Our target was a DUF4180 domain-containing protein from Chlorobiaceae, possibly a single domain of a longer chain. The site was a patch of helices and adjoining loops, where hydrophobic side chains lay among charged ones.

The target sequence: MGIQYTLKIDGDILFVTASGSDESPSDVEEYTSALLKICLENGVRRALCDETAVTTSLNTLDTYEIGMFLSKTIPTWLKIAIVFDPDTSFDLRFFESLVVNRGQQIKIFADTGSAMTWLLD

We began from this antibody Fv: VH: EVQLLESGGGLVQPGGSLRLSCAASGFTISSYAMSWVRQAPGKGLEWVSAILPYADIGYYADSVKGRFTISRDNSKNTLYLQMNSLRDEDTAVYYCAKEGEDGPGNGLEDWGQGTLVTVSS VL: DIQMTQSPSSLSASVGDRVTITCQASQDINKYLNWYQQRPGKAPKLLIFEATSLQTGVPSRFSGSGSGTDFTFTISSLQPEDIATYYCQQGSSPRLTFGQGTKLEIK

A model of the two together, with the target as the first chain:
């Protein structure tokens, strides 16, 4: 099943609204690769990813694996704000620490307003 | 110590195919974004394609999209450009170039000497 | 894609002259503008990155300035070995684009 998404591009910002479920590392890897290709093909440097409707069944080992994938795959010049449901049981702090290991500009927010403020700074 | 050596250029008829190689030494090719840039005889520089560090995600100028494929073989430390459906306007010297660590804004730090592709009846 | 317009297309100057080349982007590219030198028959060489930063080993007579859409490349005192074509290139978009080049000759 995986992750479904819709897109809008405005200027150099990609806006993503995602839904569905993260049931394996490959679901996240496919989603990430698709979004990166879209950013590259459209010449954008910033993305706001609303993932509040994404559910996750990933365990700690899966989370570590995905974090390492993202920390290697996301270019350091691409600025990404991710909005998660603040009531999620997913360990957002642990995940965030993994993905920024190489100085990536990735940050997790509880709301779109804060996310946009950071993205535009 | 960084060296980039292009090969595989030559004479080919319109509609034909050719694969260019760029052997890299002095750095790990998977750790940097790599680009192909071409220059038609007597003309300026034109970016053709790039591939991200660590991920095998390539992207292309509109003039070559759908016809050219960028790839790399990390075990051989070599970058490739597969060129299909070649046209007269693809005649150029093709350069392999290494992007700086901090992204496309840091420019193309190292270049090969180029390999000539001539598309002619 | 971001269009880069470079001026002049060619110029002649004497040894010791100050040389200025300009580059204009079709949209705001912040500081993400690079300058290259290409000597006849050679591969391009990066001189300046991020509009103003000199690449290692590049003589101090070369400099760059500007931000946003308007950028300037300067050779403070032209030397005979500076005969080349100079290109600007934006890196604001990962889809790189170059100016058309400025051919510099010594009169």
């Amino acid at each position: 099943m995986g992750i479904q998404y819709t897109l809008k591009i405005d200027g150099d910002i990609l806006f993503v609204t995602a839904s569905g479920s993260d049931e394996s590392p490959s679901d996240v890897e496919e989603y990430t690769s698709a979004l990166l290709k879209i950013c590259l093909e459209n010449g954008v440097r910033r993305a706001l990813c609303d993932e509040t409707a994404v559910t996750t069944s990933l365990n700690t080992l899966d989370t570590y694996e995905i974090g390492m994938f993202l920390s290697k795959t996301i270019p350091t010049w691409l600025k990404i704000a991710i909005v998660f449901d603040p009531d999620t049981s997913f360990d957002l702090r642990f995940f965030e620490s993994l993905v920024v290991n190489r100085g990536q500009q990735i940050k997790i927010f509880a709301d779109t307003g804060s996310a946009m403020t950071w993205l535009l700074d | 110590e960084v060296q980039l050596l292009e090969s595989g250029g030559g004479l080919v008829q319109p509609g034909g195919s050719l694969r260019l190689s760029c052997a890299a030494s002095g750095f790990t090719i998977s750790s940097y974004a790599m680009s192909w840039v071409r220059q038609a005889p007597g003309k300026g520089l034109e970016w053709v394609s790039a591939i991200l560090p660590y991920a095998d995600i390539g992207y292309y100028a509109d003039s070559v999209k759908g016809r050219f494929t960028i790839s790399r073989d990390n075990s051989k430390n070599t970058l490739y450009l597969q060129m299909n459906s070649l046209r007269d306007e693809d005649t150029a010297v093709y350069y392999c170039a290494k992007e700086g660590e901090d992204g496309p804004g840091n420019g193309l730090e190292d270049w090969g000497q180029g390999t000539l592709v001539t598309v002619s009846s | 894609d971001i269009q880069m317009t470079q001026s002049p297309s060619s110029l002649s100057a004497s040894v010791g002259d100050r040389v200025t080349i300009t580059c204009q982007a079709s949209q705001d590219i912040n500081k993400y503008l690079n300058w290259y030198q290409q000597r006849p028959g050679k591969a391009p060489k990066l001189l300046i990155f991020e509009a103003t930063s000199l690449q290692t080993g590049v003589p101090s007579r070369f400099s760059g300035s500007g931000s946003g859409t308007d950028f300037t490349f300067t050779i403070s005192s032209l030397q005979p070995e500076d005969i080349a074509t100079y290109y600007c290139q934006q890196g604001s978009s990962p889809r790189l684009t170059f100016g058309q080049g400025t051919k510099l000759e010594i009169k």

H: and L: mark the antibody's heavy and light chains, each numbered sequentially, and residues without a prefix belong to the target. Every structure and binding effect here was computed, and however believable, none was measured.

At the outset, CDR-H2 lay across L36, L40, K72, P75 and R102, and CDR-H3 touched W77. The light chain met L40, E41, G43, R45 and W77. Each step was made on the best design so far, the incumbent, and compared with it.

## Step 1: CDR-H3 and CDR-L1

We opened with H:N106→Q and L:Y32→R, and predicted affinity was higher. Position H:106 had no steady contact with either side chain. L:R32 lay against R45 as the tyrosine had, but now brought two positive charges together, which would ordinarily be a cost. The contacts did not explain the gain. This pair became the incumbent.

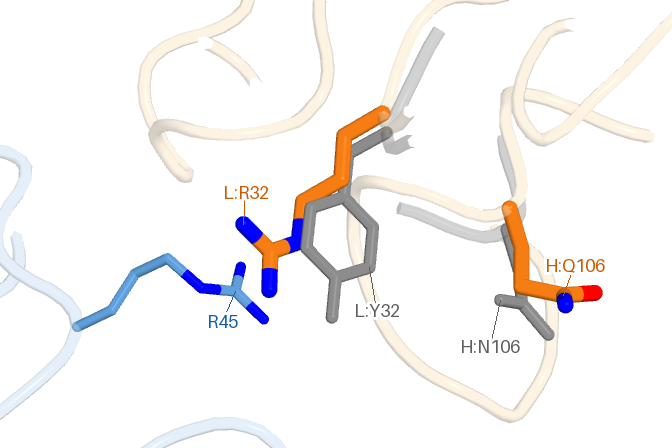
L:Y32→R and H:N106→Q are shown with R45, with old side chains gray, new ones orange and target residues blue. Each close-up shows one of several predicted models, with close polar atoms joined by dashes; the text counts only contacts that most of the models share.

## Step 2: Across four loops

Next came H:S31→D, H:Y54→L, H:P104→S and L:S93→G. The calculation strongly favored them, and all were carried forward.

In CDR-H1, H:D31 formed a salt bridge with K72 where serine had made no steady contact. H:L54 kept the tyrosine's contact with K72 but exchanged R102 for F69, a natural partner for leucine. H:S104 gave up the proline's contact with W77, and L:G93 grazed R45 and W77 where serine had grazed G43.

The whole pose shifted, too. H:I57 reached S33, H:D102 reached R102 and H:Q106 settled against W77, while L:P94 left L40. L:R32 moved away from R45 and now hydrogen-bonded to T76. Better charge pairing and hydrophobic fit probably both helped, but no single mutation could claim the credit.

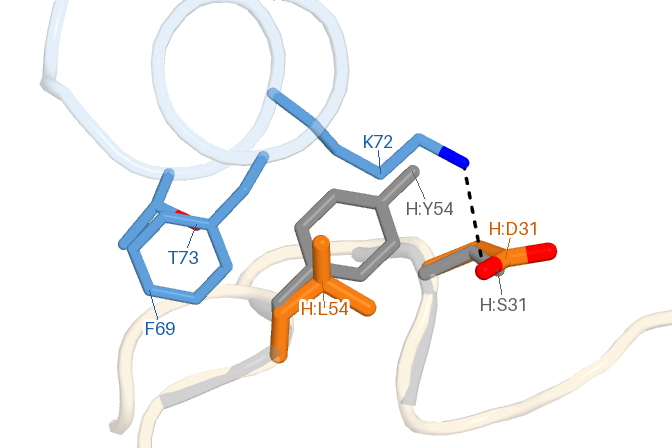
H:Y54→L and H:S31→D appear with F69, K72 and T73, the old binder laid onto the new pose.

## Step 3: Two glycines in CDR-L3

L:G91→R with L:G93→D made a much poorer predicted binder. Glycine at L:91 had only brushed W77, whereas arginine hydrogen-bonded to T76. But L:R32 lost its own bonds to T76, and H:Q106 came off W77. L:D93 merely grazed R45, with no salt bridge. The new arginine seemed to have displaced better interactions than it supplied.

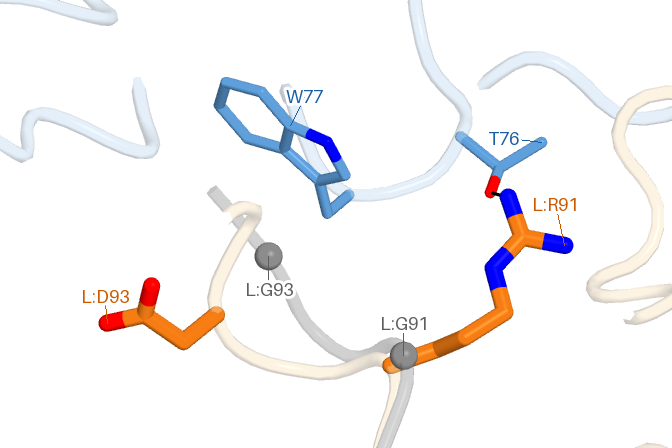
L:G91→R and L:G93→D are drawn with T76 and W77.

## Step 4: CDR-H2 and CDR-L3

With H:A55→H and L:P94→L, predicted affinity was far lower. The alanine had lightly touched S33 and T73, and the proline had rested against G43, R45 and W77. The variant could not be placed reliably, so we had no new contacts to read. Histidine may have been too bulky, or the loop may have needed proline's rigidity.

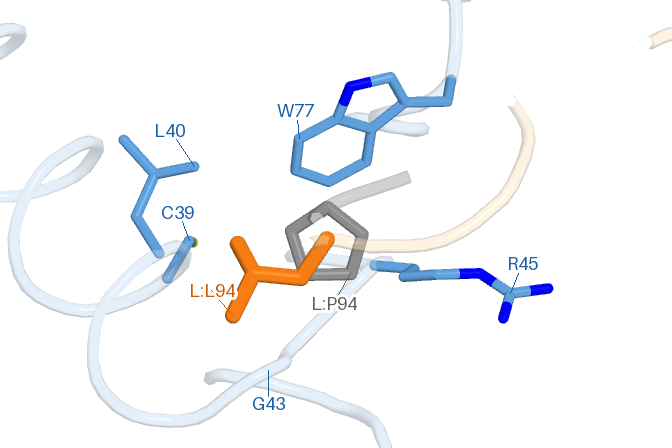
L:P94→L is overlaid on the earlier pose, with C39, L40, G43, R45 and W77.

## Step 5: Along CDR-H2 and into CDR-L3

The combination of H:L54→M, H:I57→D, H:Y59→V and L:P94→Q was heavily disfavored by the calculation, and its binding position was uncertain. In the incumbent, H:I57 lay against S33 and K37, and H:Y59 covered L40. Aspartate and valine offered less nonpolar surface there, a plausible cost, though we could not separate it from the other two changes.

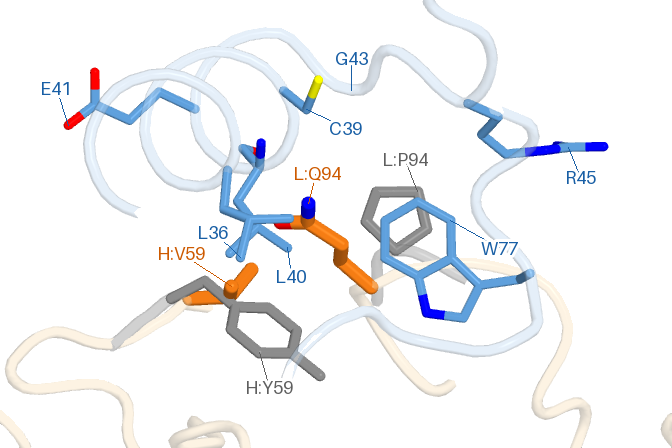
L:P94→Q and H:Y59→V are laid onto the earlier pose, beside L36, C39, L40, E41, G43, R45 and W77.

## Step 6: Changing the charges

H:L54→R, H:I57→T, H:D102→N and L:P94→I together gave a far poorer predicted binder. No dependable pose emerged, so only the old contacts could guide us. Arginine put a positive charge where leucine had met F69 and K72, and asparagine removed the charge that had paired with R102. Either might have hurt, as might losing the isoleucine or proline.

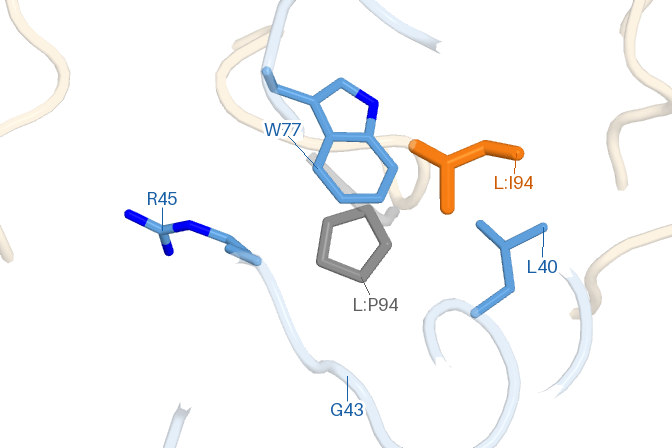
L:P94→I is superposed on the earlier pose, with L40, G43, R45 and W77.

## Step 7: Two polar side chains

We then tried H:Y59→N and L:G93→T, and predicted affinity came out much lower. Asparagine still touched L40, which H:I57 now also reached, and threonine pressed against R45 more than glycine had. However, L:R32 lost W77 and L:P94 lost G43. Threonine may have nudged the light chain out of place, and a small amide was probably a poor substitute for an aromatic ring over leucine.

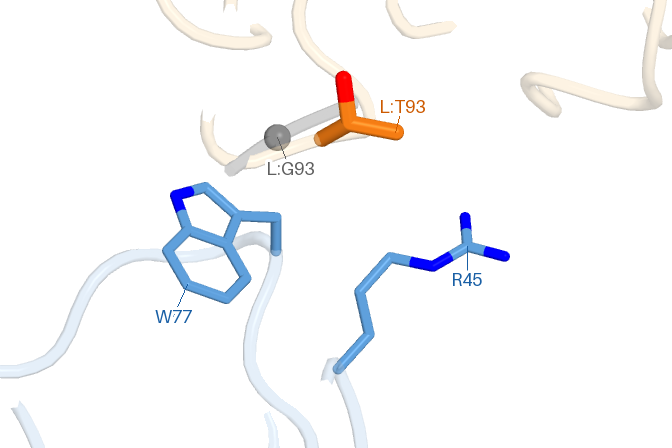
L:G93→T is seen with R45 and W77.

## Step 8: Two aromatic rings

The calculation strongly disfavored H:P53→Y with L:R32→F. The proline had lain against K72, with a backbone hydrogen bond to T73. The arginine had touched W77 and bonded to both the side chain and backbone of T76. The variant had no trustworthy pose, but phenylalanine's ring could not have made those bonds, and tyrosine may have crowded the helix.

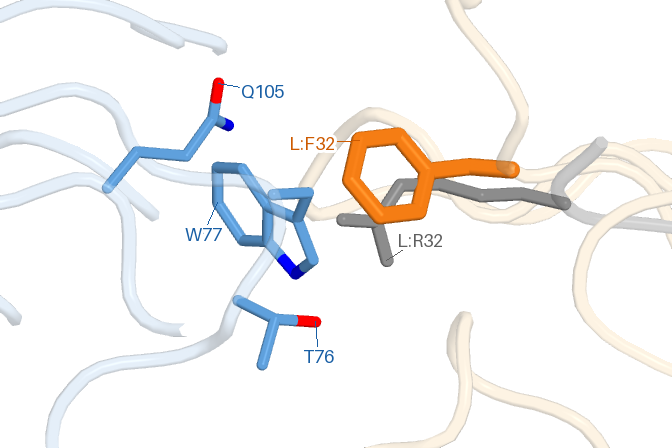
L:R32→F appears alongside T76, W77 and Q105.

## Step 9: Larger side chains in CDR-H2 and CDR-L3

H:I57→F and L:G93→E left us with a much poorer predicted binder. Phenylalanine added L36 and L40 to isoleucine's contacts with S33 and K37, while glutamate only skimmed R45. Around them, H:L52 traded L36 for P75, L:P94 reached L40, H:D102 no longer lay against R102, and L:R32 lost a bond to T76. Wider coverage by one residue apparently did not make up for disturbing the others.

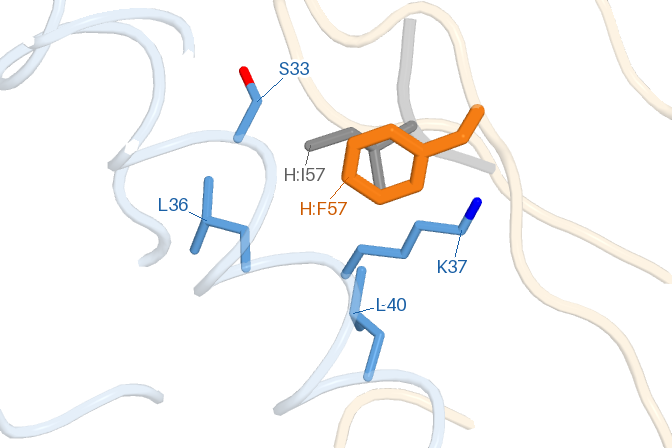
H:I57→F is shown with S33, L36, K37 and L40.

## Step 10: Four contact positions

For H:L54→K, H:D102→V, L:R32→L and L:P94→L, predicted affinity was far lower, and the complex could not be modelled with confidence. Valine and leucine could not supply the old salt bridge to R102 or the hydrogen bonds to T76. Lysine introduced a like charge near K72, and the proline beside W77 was gone. Any of these could have contributed.

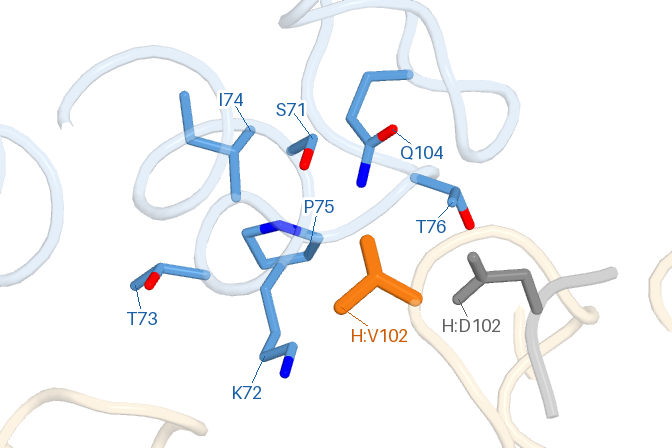
H:D102→V is laid onto the earlier pose, with S71, K72, T73, I74, P75, T76 and Q104.

## Step 11: Returning to H:55

The pair H:A55→V and L:R95→H was a better predicted binder and took over as the incumbent. Where alanine had just brushed S33 and T73, valine sat against F69 and T73. Neither side chain at L:95 made steady contact, and H:D102 lost its close fit against R102. A modest hydrophobic addition beside F69 was the likeliest explanation, although valine was never tested alone. Histidine at H:55, in step 4, had been both larger and more polar.

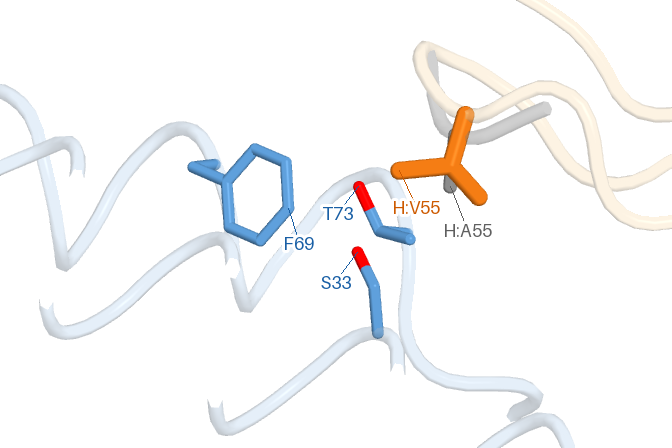
H:A55→V is drawn with S33, F69 and T73.

## Step 12: Histidine and serine

H:L52→H with L:G93→S was strongly disfavored by the calculation. Histidine kept leucine's contacts with L36 and L40 and added a bond to the T73 backbone, while serine only grazed G43 and R45. Elsewhere, H:I57 reached L40, H:K65 bonded to the E41 backbone, and L:Q27 to R45. Yet H:D31 and H:P53 both lost K72, and H:L54 lost F69. I took this to mean that the hold on that helix mattered more than the added hydrogen bonds.

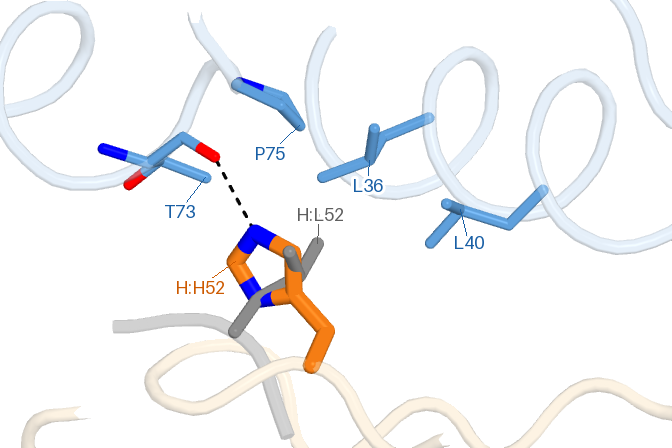
H:L52→H appears with L36, L40, T73 and P75.

## Step 13: Within CDR-L3

After L:S92→Q and L:P94→V, predicted affinity was much lower. Serine had been in faint contact with R45 and W77, and L:Q92 made a backbone hydrogen bond to R45. Valine kept G43 and W77 but lost R45. Such small changes hardly explained the drop, though proline's restraint on the loop may have mattered.

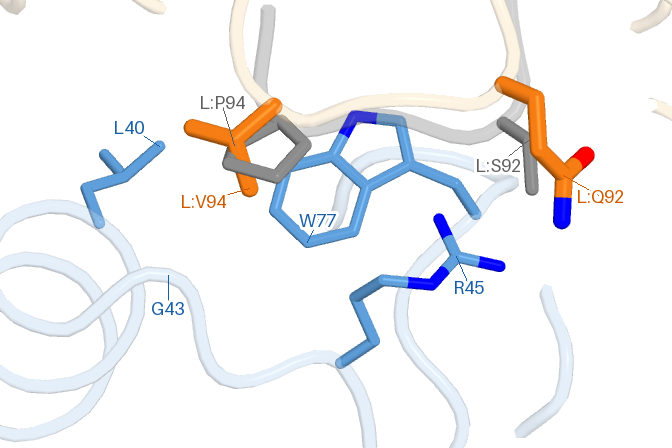
L:P94→V and L:S92→Q are shown with L40, G43, R45 and W77.

## Step 14: CDR-H2 and CDR-L2

H:P53→A and L:Q55→H left predicted affinity about the same, so the incumbent stayed. Proline had lain against K72 and T73, and alanine kept K72 while making a backbone hydrogen bond to T73. Position L:55 had no steady contact before or after, and L:P94 slipped off G43.

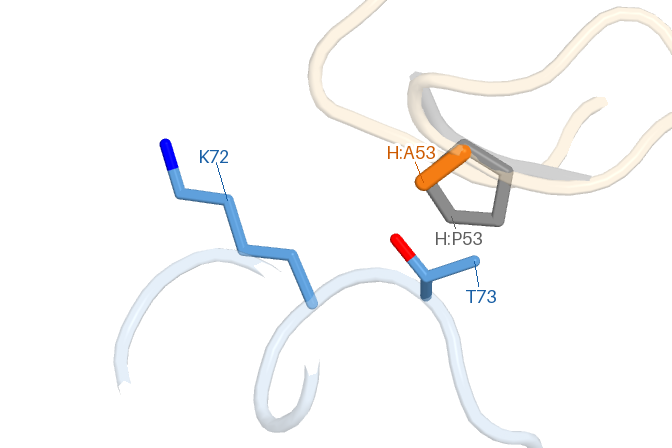
H:P53→A is drawn beside K72 and T73.

## Step 15: CDR-H2 and CDR-H3

Pairing H:P53→A with H:G107→I made a roughly equal predicted binder, which was not carried forward. Alanine again bonded through its backbone to T73, this time without touching K72. Like the glycine before it, H:I107 made no steady contact. H:S104 gained P75 and a backbone bond with T76, perhaps offsetting the bond H:Q106 lost to W77.

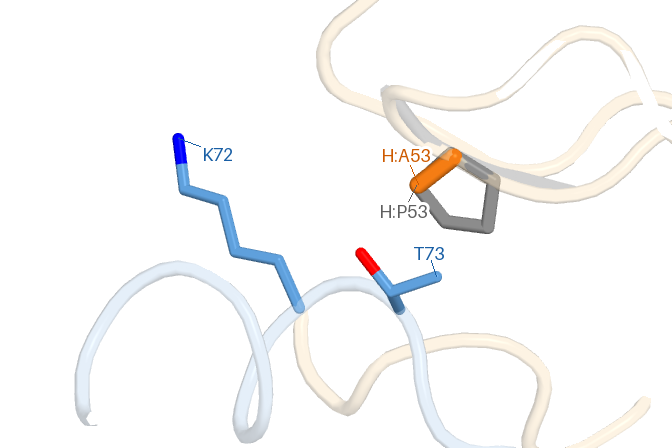
H:P53→A is seen in this variant with K72 and T73.

## What the predictions favored

The best design came from step 11. It carried the mutations of steps 1, 2 and 11, had a confidently modelled interface, and was a far better predicted binder than the start.

Its sequence: VH: EVQLLESGGGLVQPGGSLRLSCAASGFTISDYAMSWVRQAPGKGLEWVSAILPLVDIGYYADSVKGRFTISRDNSKNTLYLQMNSLRDEDTAVYYCAKEGEDGSGQGLEDWGQGTLVTVSS VL: DIQMTQSPSSLSASVGDRVTITCQASQDINKRLNWYQQRPGKAPKLLIFEATSLQTGVPSRFSGSGSGTDFTFTISSLQPEDIATYYCQQGSGPHLTFGQGTKLEIK

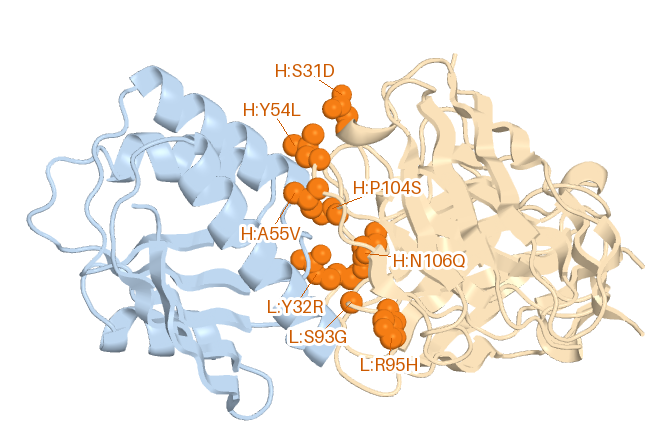
The final complex has the target in pale blue, the binder in pale orange, and side chains that differ from the start as orange spheres.

So what did this target want? The predictions favored a hydrophobic CDR-H2 along the helices: leucine at H:52 on L36 and L40, leucine and valine at H:54 and H:55 against F69, isoleucine at H:57 by S33 and K37, and tyrosine at H:59 over L40. Proline or alanine served at H:53, and an acidic H:31 paired with K72.

At the T76 and W77 loop, they favored hydrogen-bonding partners: arginine at L:32, glutamine at H:106 and the backbone of H:G103. CDR-L3 did best with glycines at L:91 and L:93 and proline at L:94, against G43, R45 and W77.

Because mutations always came in groups, these preferences were inferences. The things to avoid were replacing those glycines or that proline, putting a positive charge at H:54 near K72, making H:52, H:57 or H:59 more polar, and adding a new contact at the expense of the existing hold on F69, K72, T76 or W77.